Engineer: The target is YhbY, a ribosome assembly RNA-binding protein from Gammaproteobacteria, and the binder is an antibody Fv.

Target sequence: MSLQARERRNLRRVGHHLDPVVTIGDGGVSDGVIAETNRALKDHELIKVRLPAVEREDRRALADALCAACRAELVQSIGRIVLIYRAAAEPDPNKSNVLRHQLAR

Starting heavy and light chains: VH: EVQLQQSGAELVKPGSSVKISCKTSGDTSTAGVMNWVKQSHGKSLEWIGNIFPFSGGTRYNQKFKGKATLTVDKSSSTAYIQLNSLTSEDSAVYYCARIDASVFTVESIGFFYWGQGTTLTVSS VL: DIVMTQSPASLSASVGDTVTITCRASEFGSFAPTWYQQKQGGSPQLLVYATSKLADAVPSRFSGSGSGTQFSLKINRLQPEDFGTYYCQHYRYFRSAFGGGTKLEIK

Structure prediction before any mutation:
Amino acid sequence: MSLQARERRNLRRVGHHLDPVVTIGDGGVSDGVIAETNRALKDHELIKVRLPAVEREDRRALADALCAACRAELVQSIGRIVLIYRAAAEPDPNKSNVLRHQLAR
Amino acid sequence: EVQLQQSGAELVKPGSSVKISCKTSGDTSTAGVMNWVKQSHGKSLEWIGNIFPFSGGTRYNQKFKGKATLTVDKSSSTAYIQLNSLTSEDSAVYYCARIDASVFTVESIGFFYWGQGTTLTVSS
Amino acid sequence: DIVMTQSPASLSASVGDTVTITCRASEFGSFAPTWYQQKQGGSPQLLVYATSKLADAVPSRFSGSGSGTQFSLKINRLQPEDFGTYYCQHYRYFRSAFGGGTKLEIK
């Protein structure tokens, strides 16, 4: 089930100030990148990923590949940065970017 | 082990549409990109495009834009190609093919898994 | 888009021969082509990826090589099961193009 428009808007708002925590390099979506991304999604649920300096269509292909490998939703793409989301089964209120934002309300 | 099973041969009239299916079985890690390939009788292989099953993102060979539409049904692990406005030039064998889900390098990914092919005949 | 030009289009050879099939990319760049074998009536099967890596269960008499825009598939000591059609493929950022194919026939 895909994210609905309201959910996407809320996630974009929450993610606005996040710094990238994963970088896709020249090796593409490697096992190491996948493992790092899965760990970050488990901890934070919403993260930014930096893509390599390649053409836009190629950047999108890499983002799609990472999302497929990690079972994550692509929330937003701006330049070389993508915002991706995967709800954790047991989100940590001290680490989840979604929960921490809600608690600050 | 990943296996790809395609729907059966199709005999159709010019101007019609057809939808060919490709079902994935075995280890169903959904990371693999589904590609579609056309082979006209006695001719070379032509890449049509691909679809990422999780995101639904597609890429098309420019030659097939407007002719082919790629979709996926995640719940049944089935990918589809729809071909529209059929002519005799669309008569061919159509294959689905997947990359290996464990390797997402930018330039060294082969199609490790192939369907058996679906023969499309458009009567003249 | 990248065009892969494969030669020869057809090739006759005897069991025991060594043959070489070539593939040229239309643009200079770092490419790691893939090679497939297709026997009559069957689907293509992966032989070589990343220029020179053999797929599982592929005999060592097959080898891939090349750099820049020029790439080759070499088959040593041809066996009866090696006859069929061979394709090179460019695959980069999940976009692909195939060469025109080389039909390898028994002489």

Where is the site?

Analyst: It centres on the target helix running through Glu57, Ala61, Asp64 and Ala65. Heavy Phe52 and light Phe94 cover its small alanines, heavy Phe104 reaches Val29, Ala65 and Ala69, and light Tyr93 lies against Asp58 and Leu62. Heavy Ser55 and Arg59 engage Asp64, while light Arg95 pairs with Glu57. Numbering is sequential along each chain, without an antibody scheme. Every structure and outcome here is a computed prediction, not an assay result.

Engineer: With that design as the parent, what does light F94M do?

Analyst: It underperforms in silico by a wide margin. Light Phe94 covers target Ala61 and Ala65, whereas the methionine design has no reliable pose. Alanines leave a flat surface, which probably suits a rigid ring better than a flexible chain.

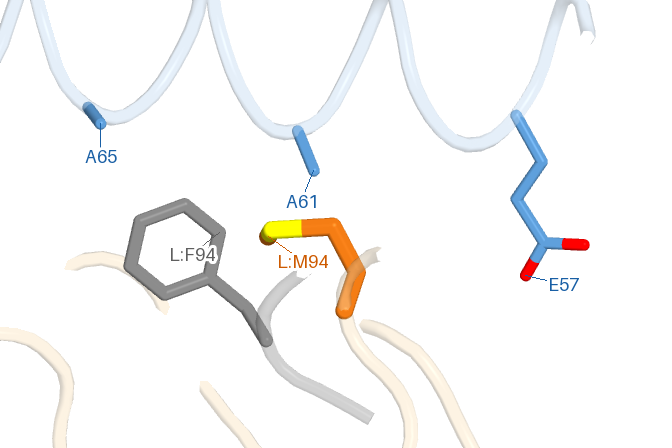
Light F94M is overlaid on the parent's pose near target Glu57, Ala61 and Ala65, with the old side chain gray, the new one orange and target residues blue. Throughout, dashed lines are the polar contacts of just the one model drawn; only those that persist from model to model count as bonds in the text.

Engineer: What about heavy A31P, in CDR-H1?

Analyst: That design underperforms in silico. Heavy Ala31 only grazes target Ala68, yet with proline the complex cannot be placed with confidence. So faint a contact explains little, though proline may distort the loop's backbone.

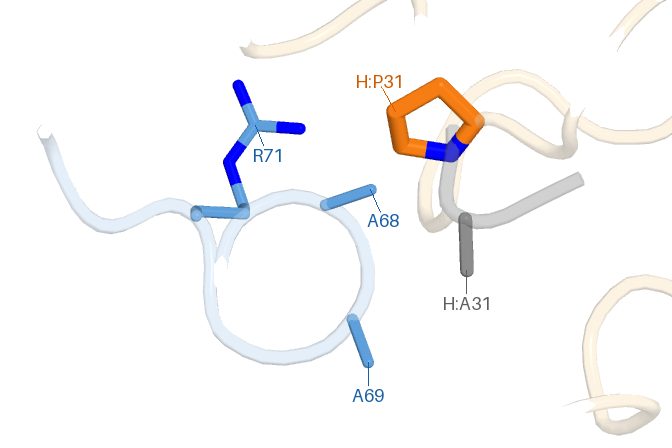
Heavy A31P is overlaid on the parent's pose near target Ala68, Ala69 and Arg71.

Engineer: How does heavy F54H + light F94Y fare?

Analyst: It outperforms in silico and becomes the parent. Heavy Phe54 rests against target Arg71 and Ala72, while histidine meets Cys67, Ala68 and Arg71 and hydrogen-bonds to the Ala72 backbone. Light Tyr94 keeps a ring over Ala61 and Ala65. A polar ring may suit the end of the helix, but neither substitution is tested alone, so the credit belongs to the pair.

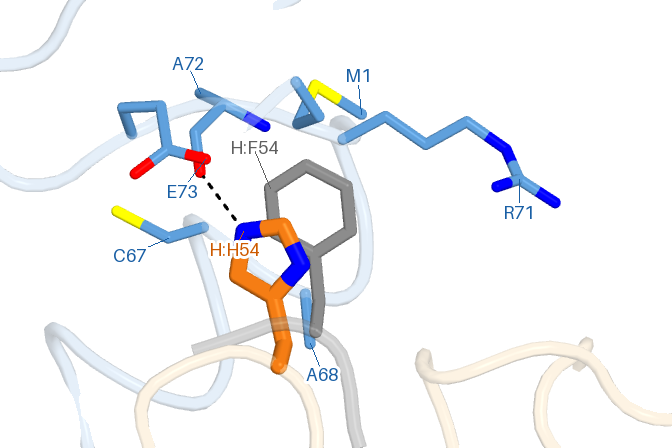
Heavy F54H is shown with target Cys67, Ala68, Arg71 and Ala72.

Engineer: And heavy F52I + heavy S55A?

Analyst: This one underperforms badly in silico. In the parent, heavy Phe52 lies across target Asp64 and Ala65, and heavy Ser55 hydrogen-bonds to Asp64. The variant gives no dependable pose. Isoleucine lacks the flat face and alanine lacks the hydroxyl, so either loss could be responsible.

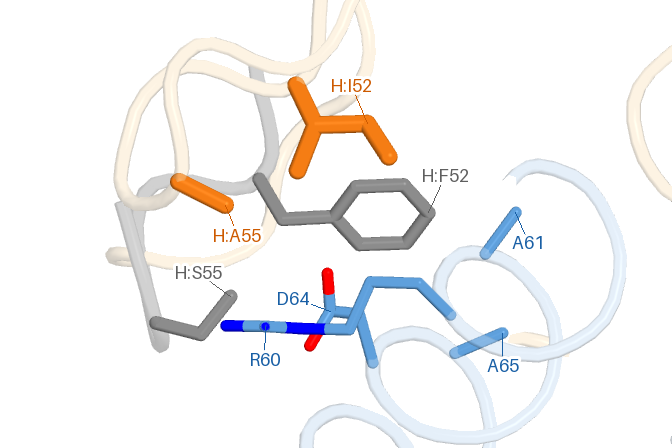
Heavy F52I + heavy S55A is shown with target Arg60, Ala61, Asp64 and Ala65.

Engineer: What happens with heavy R59K?

Analyst: In silico, it underperforms by a long way. Heavy Arg59 runs along target Glu57 and Ala61 and forms a salt bridge with Asp64, but the lysine design has no convincing placement. Since the charge is unchanged, arginine's reach and broad, hydrogen-bonding guanidinium group probably matter.

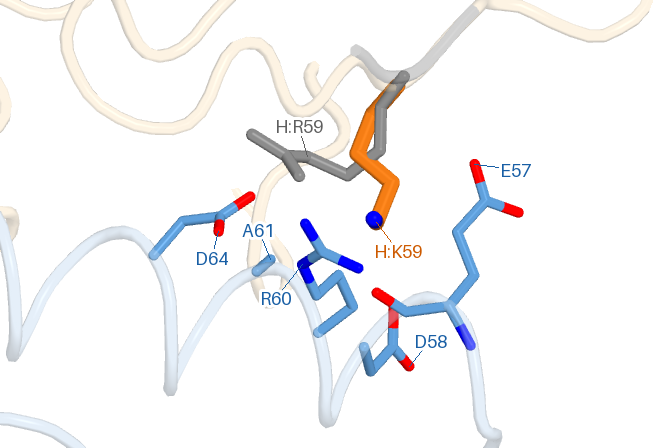
Heavy R59K is overlaid on the parent's pose near target Glu57, Ala61 and Asp64.

Engineer: What comes of heavy G57L + light F31H?

Analyst: It roughly matches the parent in silico and is not kept. Heavy Gly57 just brushes target Asp64, whereas leucine lies against Arg60, Ala61 and Asp64. Light residue 31 only skims Asp26 and Gly27 with either ring. Heavy Arg59 gains a salt bridge to Glu57 but leaves Ala61. Extra contact evidently does not guarantee a better design.

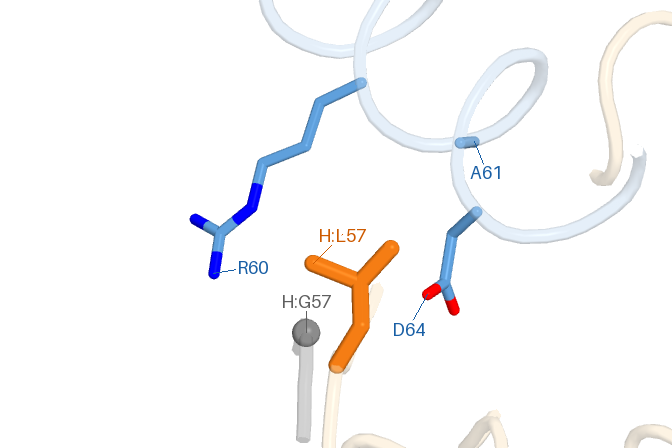
Heavy G57L is shown with target Arg60, Ala61 and Asp64.

Engineer: How about heavy S55K?

Analyst: The design underperforms severely in silico. Heavy Ser55 hydrogen-bonds to target Asp64, and with lysine the pose becomes uncertain. Lysine could in principle pair with that acid, but it is probably too long for a gap that a short hydroxyl bridges.

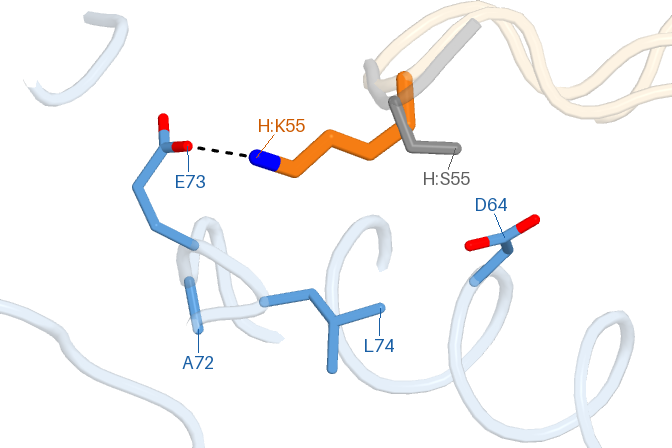
Heavy S55K is shown with target Asp64, Ala72, Glu73 and Leu74.

Engineer: What does light Y94L give?

Analyst: A design that underperforms sharply in silico. Light Tyr94 covers target Ala61 and Ala65, and leucine yields no trustworthy pose. Together with the methionine result, this suggests the patch needs an aromatic ring, and that hydrophobicity alone is not enough.

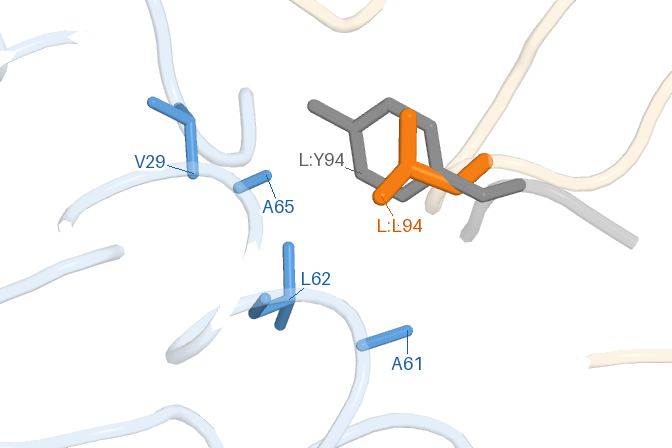
Light Y94L is shown with target Val29, Ala61, Leu62 and Ala65.

Engineer: And light Y93A + light R95H?

Analyst: The pair underperforms greatly in silico. Light Tyr93 nestles against target Val54, Asp58 and Leu62, and light Arg95 forms a salt bridge with Glu57. The variant has no well-defined pose. Alanine removes the ring, and histidine is shorter than arginine and mostly neutral, but their effects cannot be separated.

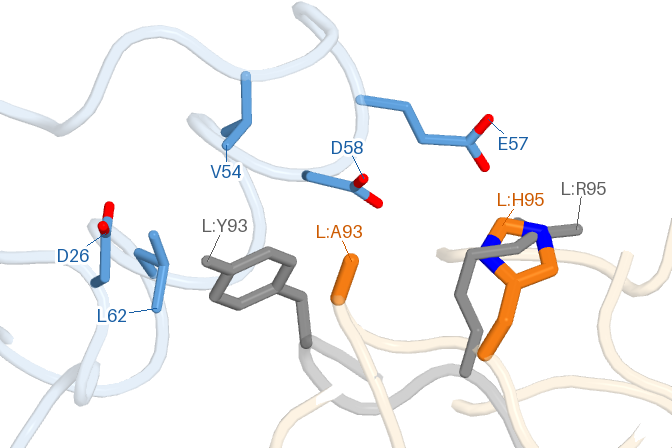
Light Y93A + light R95H is overlaid on the parent's pose near target Val54, Glu57, Asp58 and Leu62.

Engineer: In CDR-H3, how does heavy S102D + heavy F104L do?

Analyst: It outperforms in silico, and both substitutions pass into the new parent. Heavy Leu104 touches target Ala65, Ala68 and Ala69, just as phenylalanine does, and heavy residue 102 has no consistent target contact as serine or aspartate. The contacts do not explain the gain, but they show that an aliphatic side chain can serve at heavy 104.

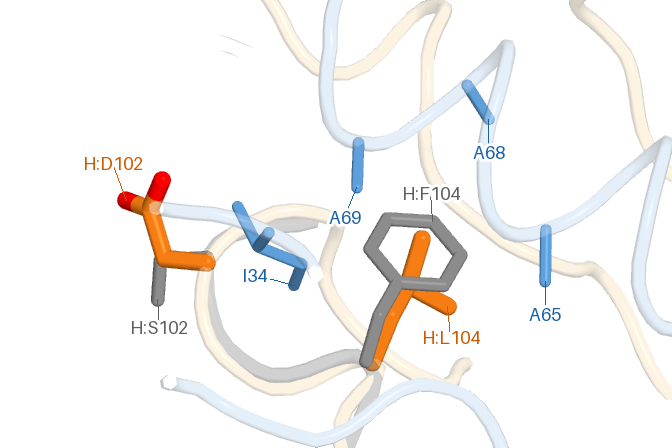
Heavy S102D + heavy F104L is shown with target Ile34, Ala65, Ala68 and Ala69.

Engineer: What about heavy F52Q + heavy H54R?

Analyst: That combination underperforms markedly in silico. The parent has heavy Phe52 on target Asp64 and Ala65, and heavy His54 against Cys67, Ala68 and Arg71, with a hydrogen bond to the Ala72 backbone. No credible pose emerges for the variant. Glutamine puts a polar group over an alanine, and arginine may be repelled by Arg71, so either could contribute.

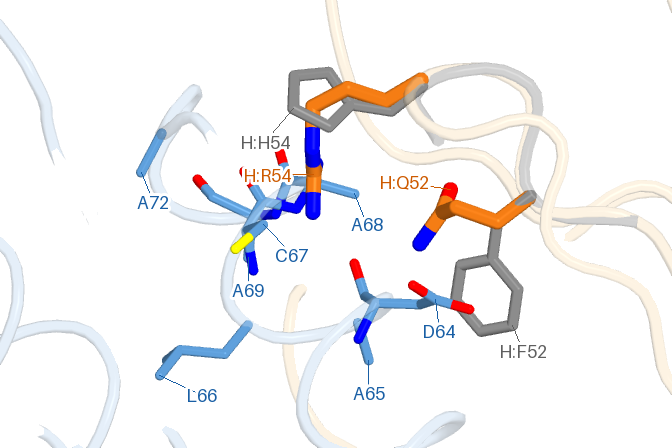
Heavy F52Q + heavy H54R is overlaid on the parent's pose near target Asp64, Ala65, Cys67, Ala68 and Ala72.

Engineer: And heavy F52L on its own?

Analyst: Against the parent, it underperforms steeply in silico. The heavy Phe52 contact with target Asp64 and Ala65 gives way to an unresolved pose. This design isolates the position and suggests that the ring's flat shape matters, which also fits the designs carrying isoleucine and glutamine there.

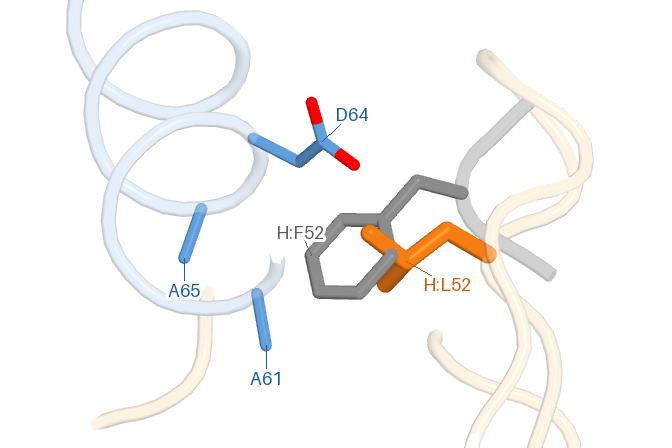
Heavy F52L is shown with target Ala61, Asp64 and Ala65.

Engineer: How does light Y94L behave in the current parent?

Analyst: Again it underperforms in silico by a large margin. Without light Tyr94 over target Ala61 and Ala65, the placement is unreliable. The CDR-H3 substitutions apparently do not relieve the need for that ring.

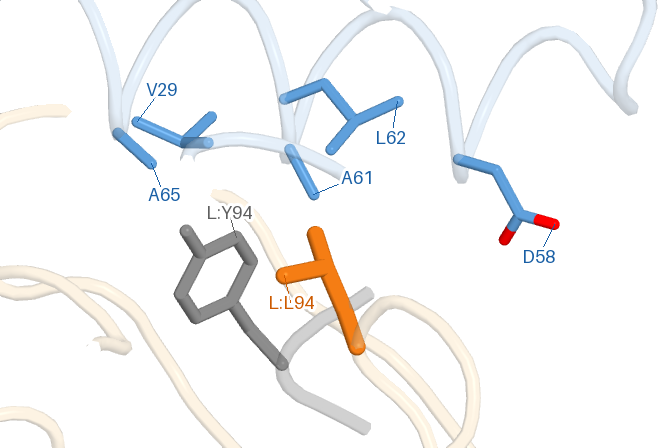
Light Y94L is shown with target Val29, Asp58, Ala61, Leu62 and Ala65.

Engineer: What does heavy S108R do?

Analyst: It outperforms in silico and takes over as the parent. Heavy Ser108 has no lasting target contact, but arginine lies against target Asp31 and forms a salt bridge with it. Heavy Thr105 also gains a hydrogen bond to Asp31, and heavy Val106 and Glu107 meet Ser30. In exchange, heavy His54 leaves Cys67, and heavy Leu104 leaves Ala68 and Ala69. The new charge pair probably draws CDR-H3 toward this second patch.

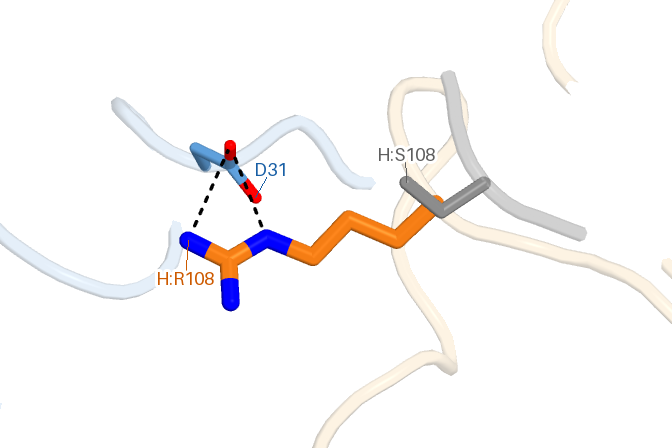
Heavy S108R is shown with target Asp31.

Engineer: And heavy G56D + heavy V106S?

Analyst: In silico, the design underperforms by a great deal. Heavy Val106 sits against target Val29 and Ser30. Serine loses that packing, although it keeps the backbone hydrogen bond to Val29 and adds a bond to the Gly27 backbone. Heavy Thr105 leaves Val29, and heavy Glu107 loses Ser30 and its bond to the Asp31 backbone, while heavy His54 regains Cys67. Lost nonpolar contact is a plausible cause. Heavy residue 56 has no stable contact either way, but replacing glycine could also strain CDR-H2.

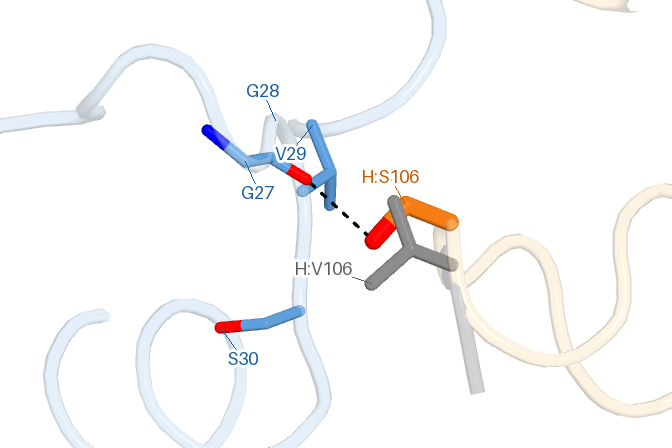
Heavy V106S is shown with target Gly27, Gly28, Val29 and Ser30.

Engineer: How does heavy A31N + heavy T105S compare?

Analyst: It is about level with the parent in silico and is not carried forward. Heavy residue 31 stays out of regular contact. Heavy Ser105 keeps threonine's contacts with target Ser30 and Asp31, including the hydrogen bond, but loses Val29, while heavy Leu104 regains Ala68 and Ala69. The hydroxyl may matter more here than the methyl.

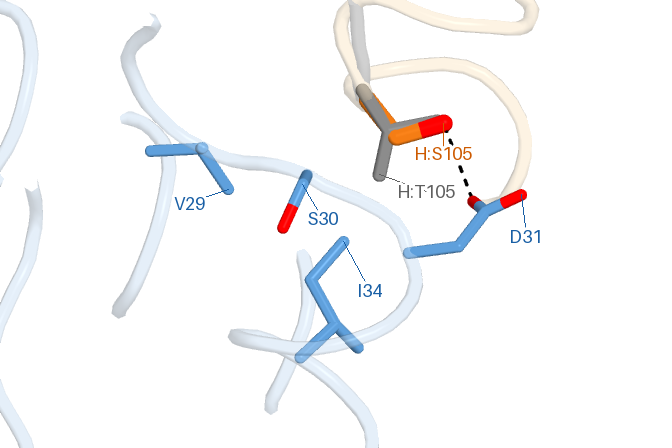
Heavy T105S is shown with target Val29, Ser30, Asp31 and Ile34.

Engineer: Which design is best overall?

Analyst: The one carrying heavy F54H + heavy S102D + heavy F104L + heavy S108R + light F94Y. It far outperforms the starting design in silico, and its predicted interface is confident.

Final heavy and light chains: VH: EVQLQQSGAELVKPGSSVKISCKTSGDTSTAGVMNWVKQSHGKSLEWIGNIFPHSGGTRYNQKFKGKATLTVDKSSSTAYIQLNSLTSEDSAVYYCARIDADVLTVERIGFFYWGQGTTLTVSS VL: DIVMTQSPASLSASVGDTVTITCRASEFGSFAPTWYQQKQGGSPQLLVYATSKLADAVPSRFSGSGSGTQFSLKINRLQPEDFGTYYCQHYRYYRSAFGGGTKLEIK

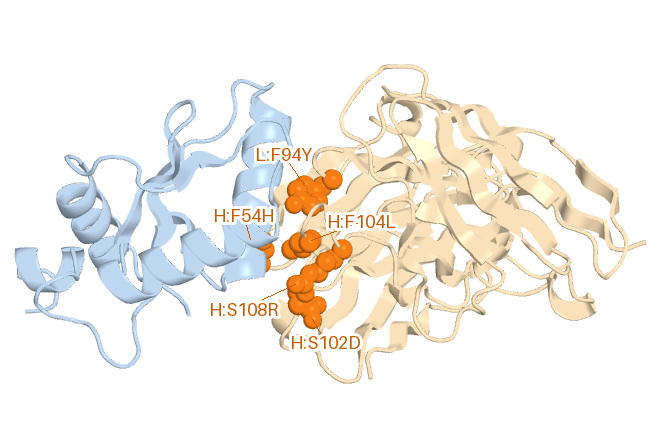
The final complex is shown with the target pale blue, the binder pale orange and the substituted side chains as orange spheres.

Engineer: So what does this target want from a binder?

Analyst: The predictions favor aromatic rings at heavy 52 and light 94, over the target helix around Ala61, Asp64 and Ala65, with leucine serving at heavy 104. They favor a short hydroxyl at heavy 55 for Asp64, and arginine at heavy 59, which in the final model lies along Glu57 and Ala61 without its earlier salt bridge. Heavy His54, which ends up bonded to the Asp64 backbone, and light Tyr93, against Asp26, Val54, Asp58 and Leu62, look worth keeping, though neither is tested alone.

At the target's Val29 to Asp31 patch, the predictions favor arginine at heavy 108, a hydroxyl at heavy 105 and probably nonpolar valine at heavy 106. They disfavor non-aromatic replacements at heavy 52 or light 94, lysine at heavy 55 or 59, and proline at heavy 31. At the centre of this site, preserving charge or hydrophobicity appears insufficient unless the shape fits too.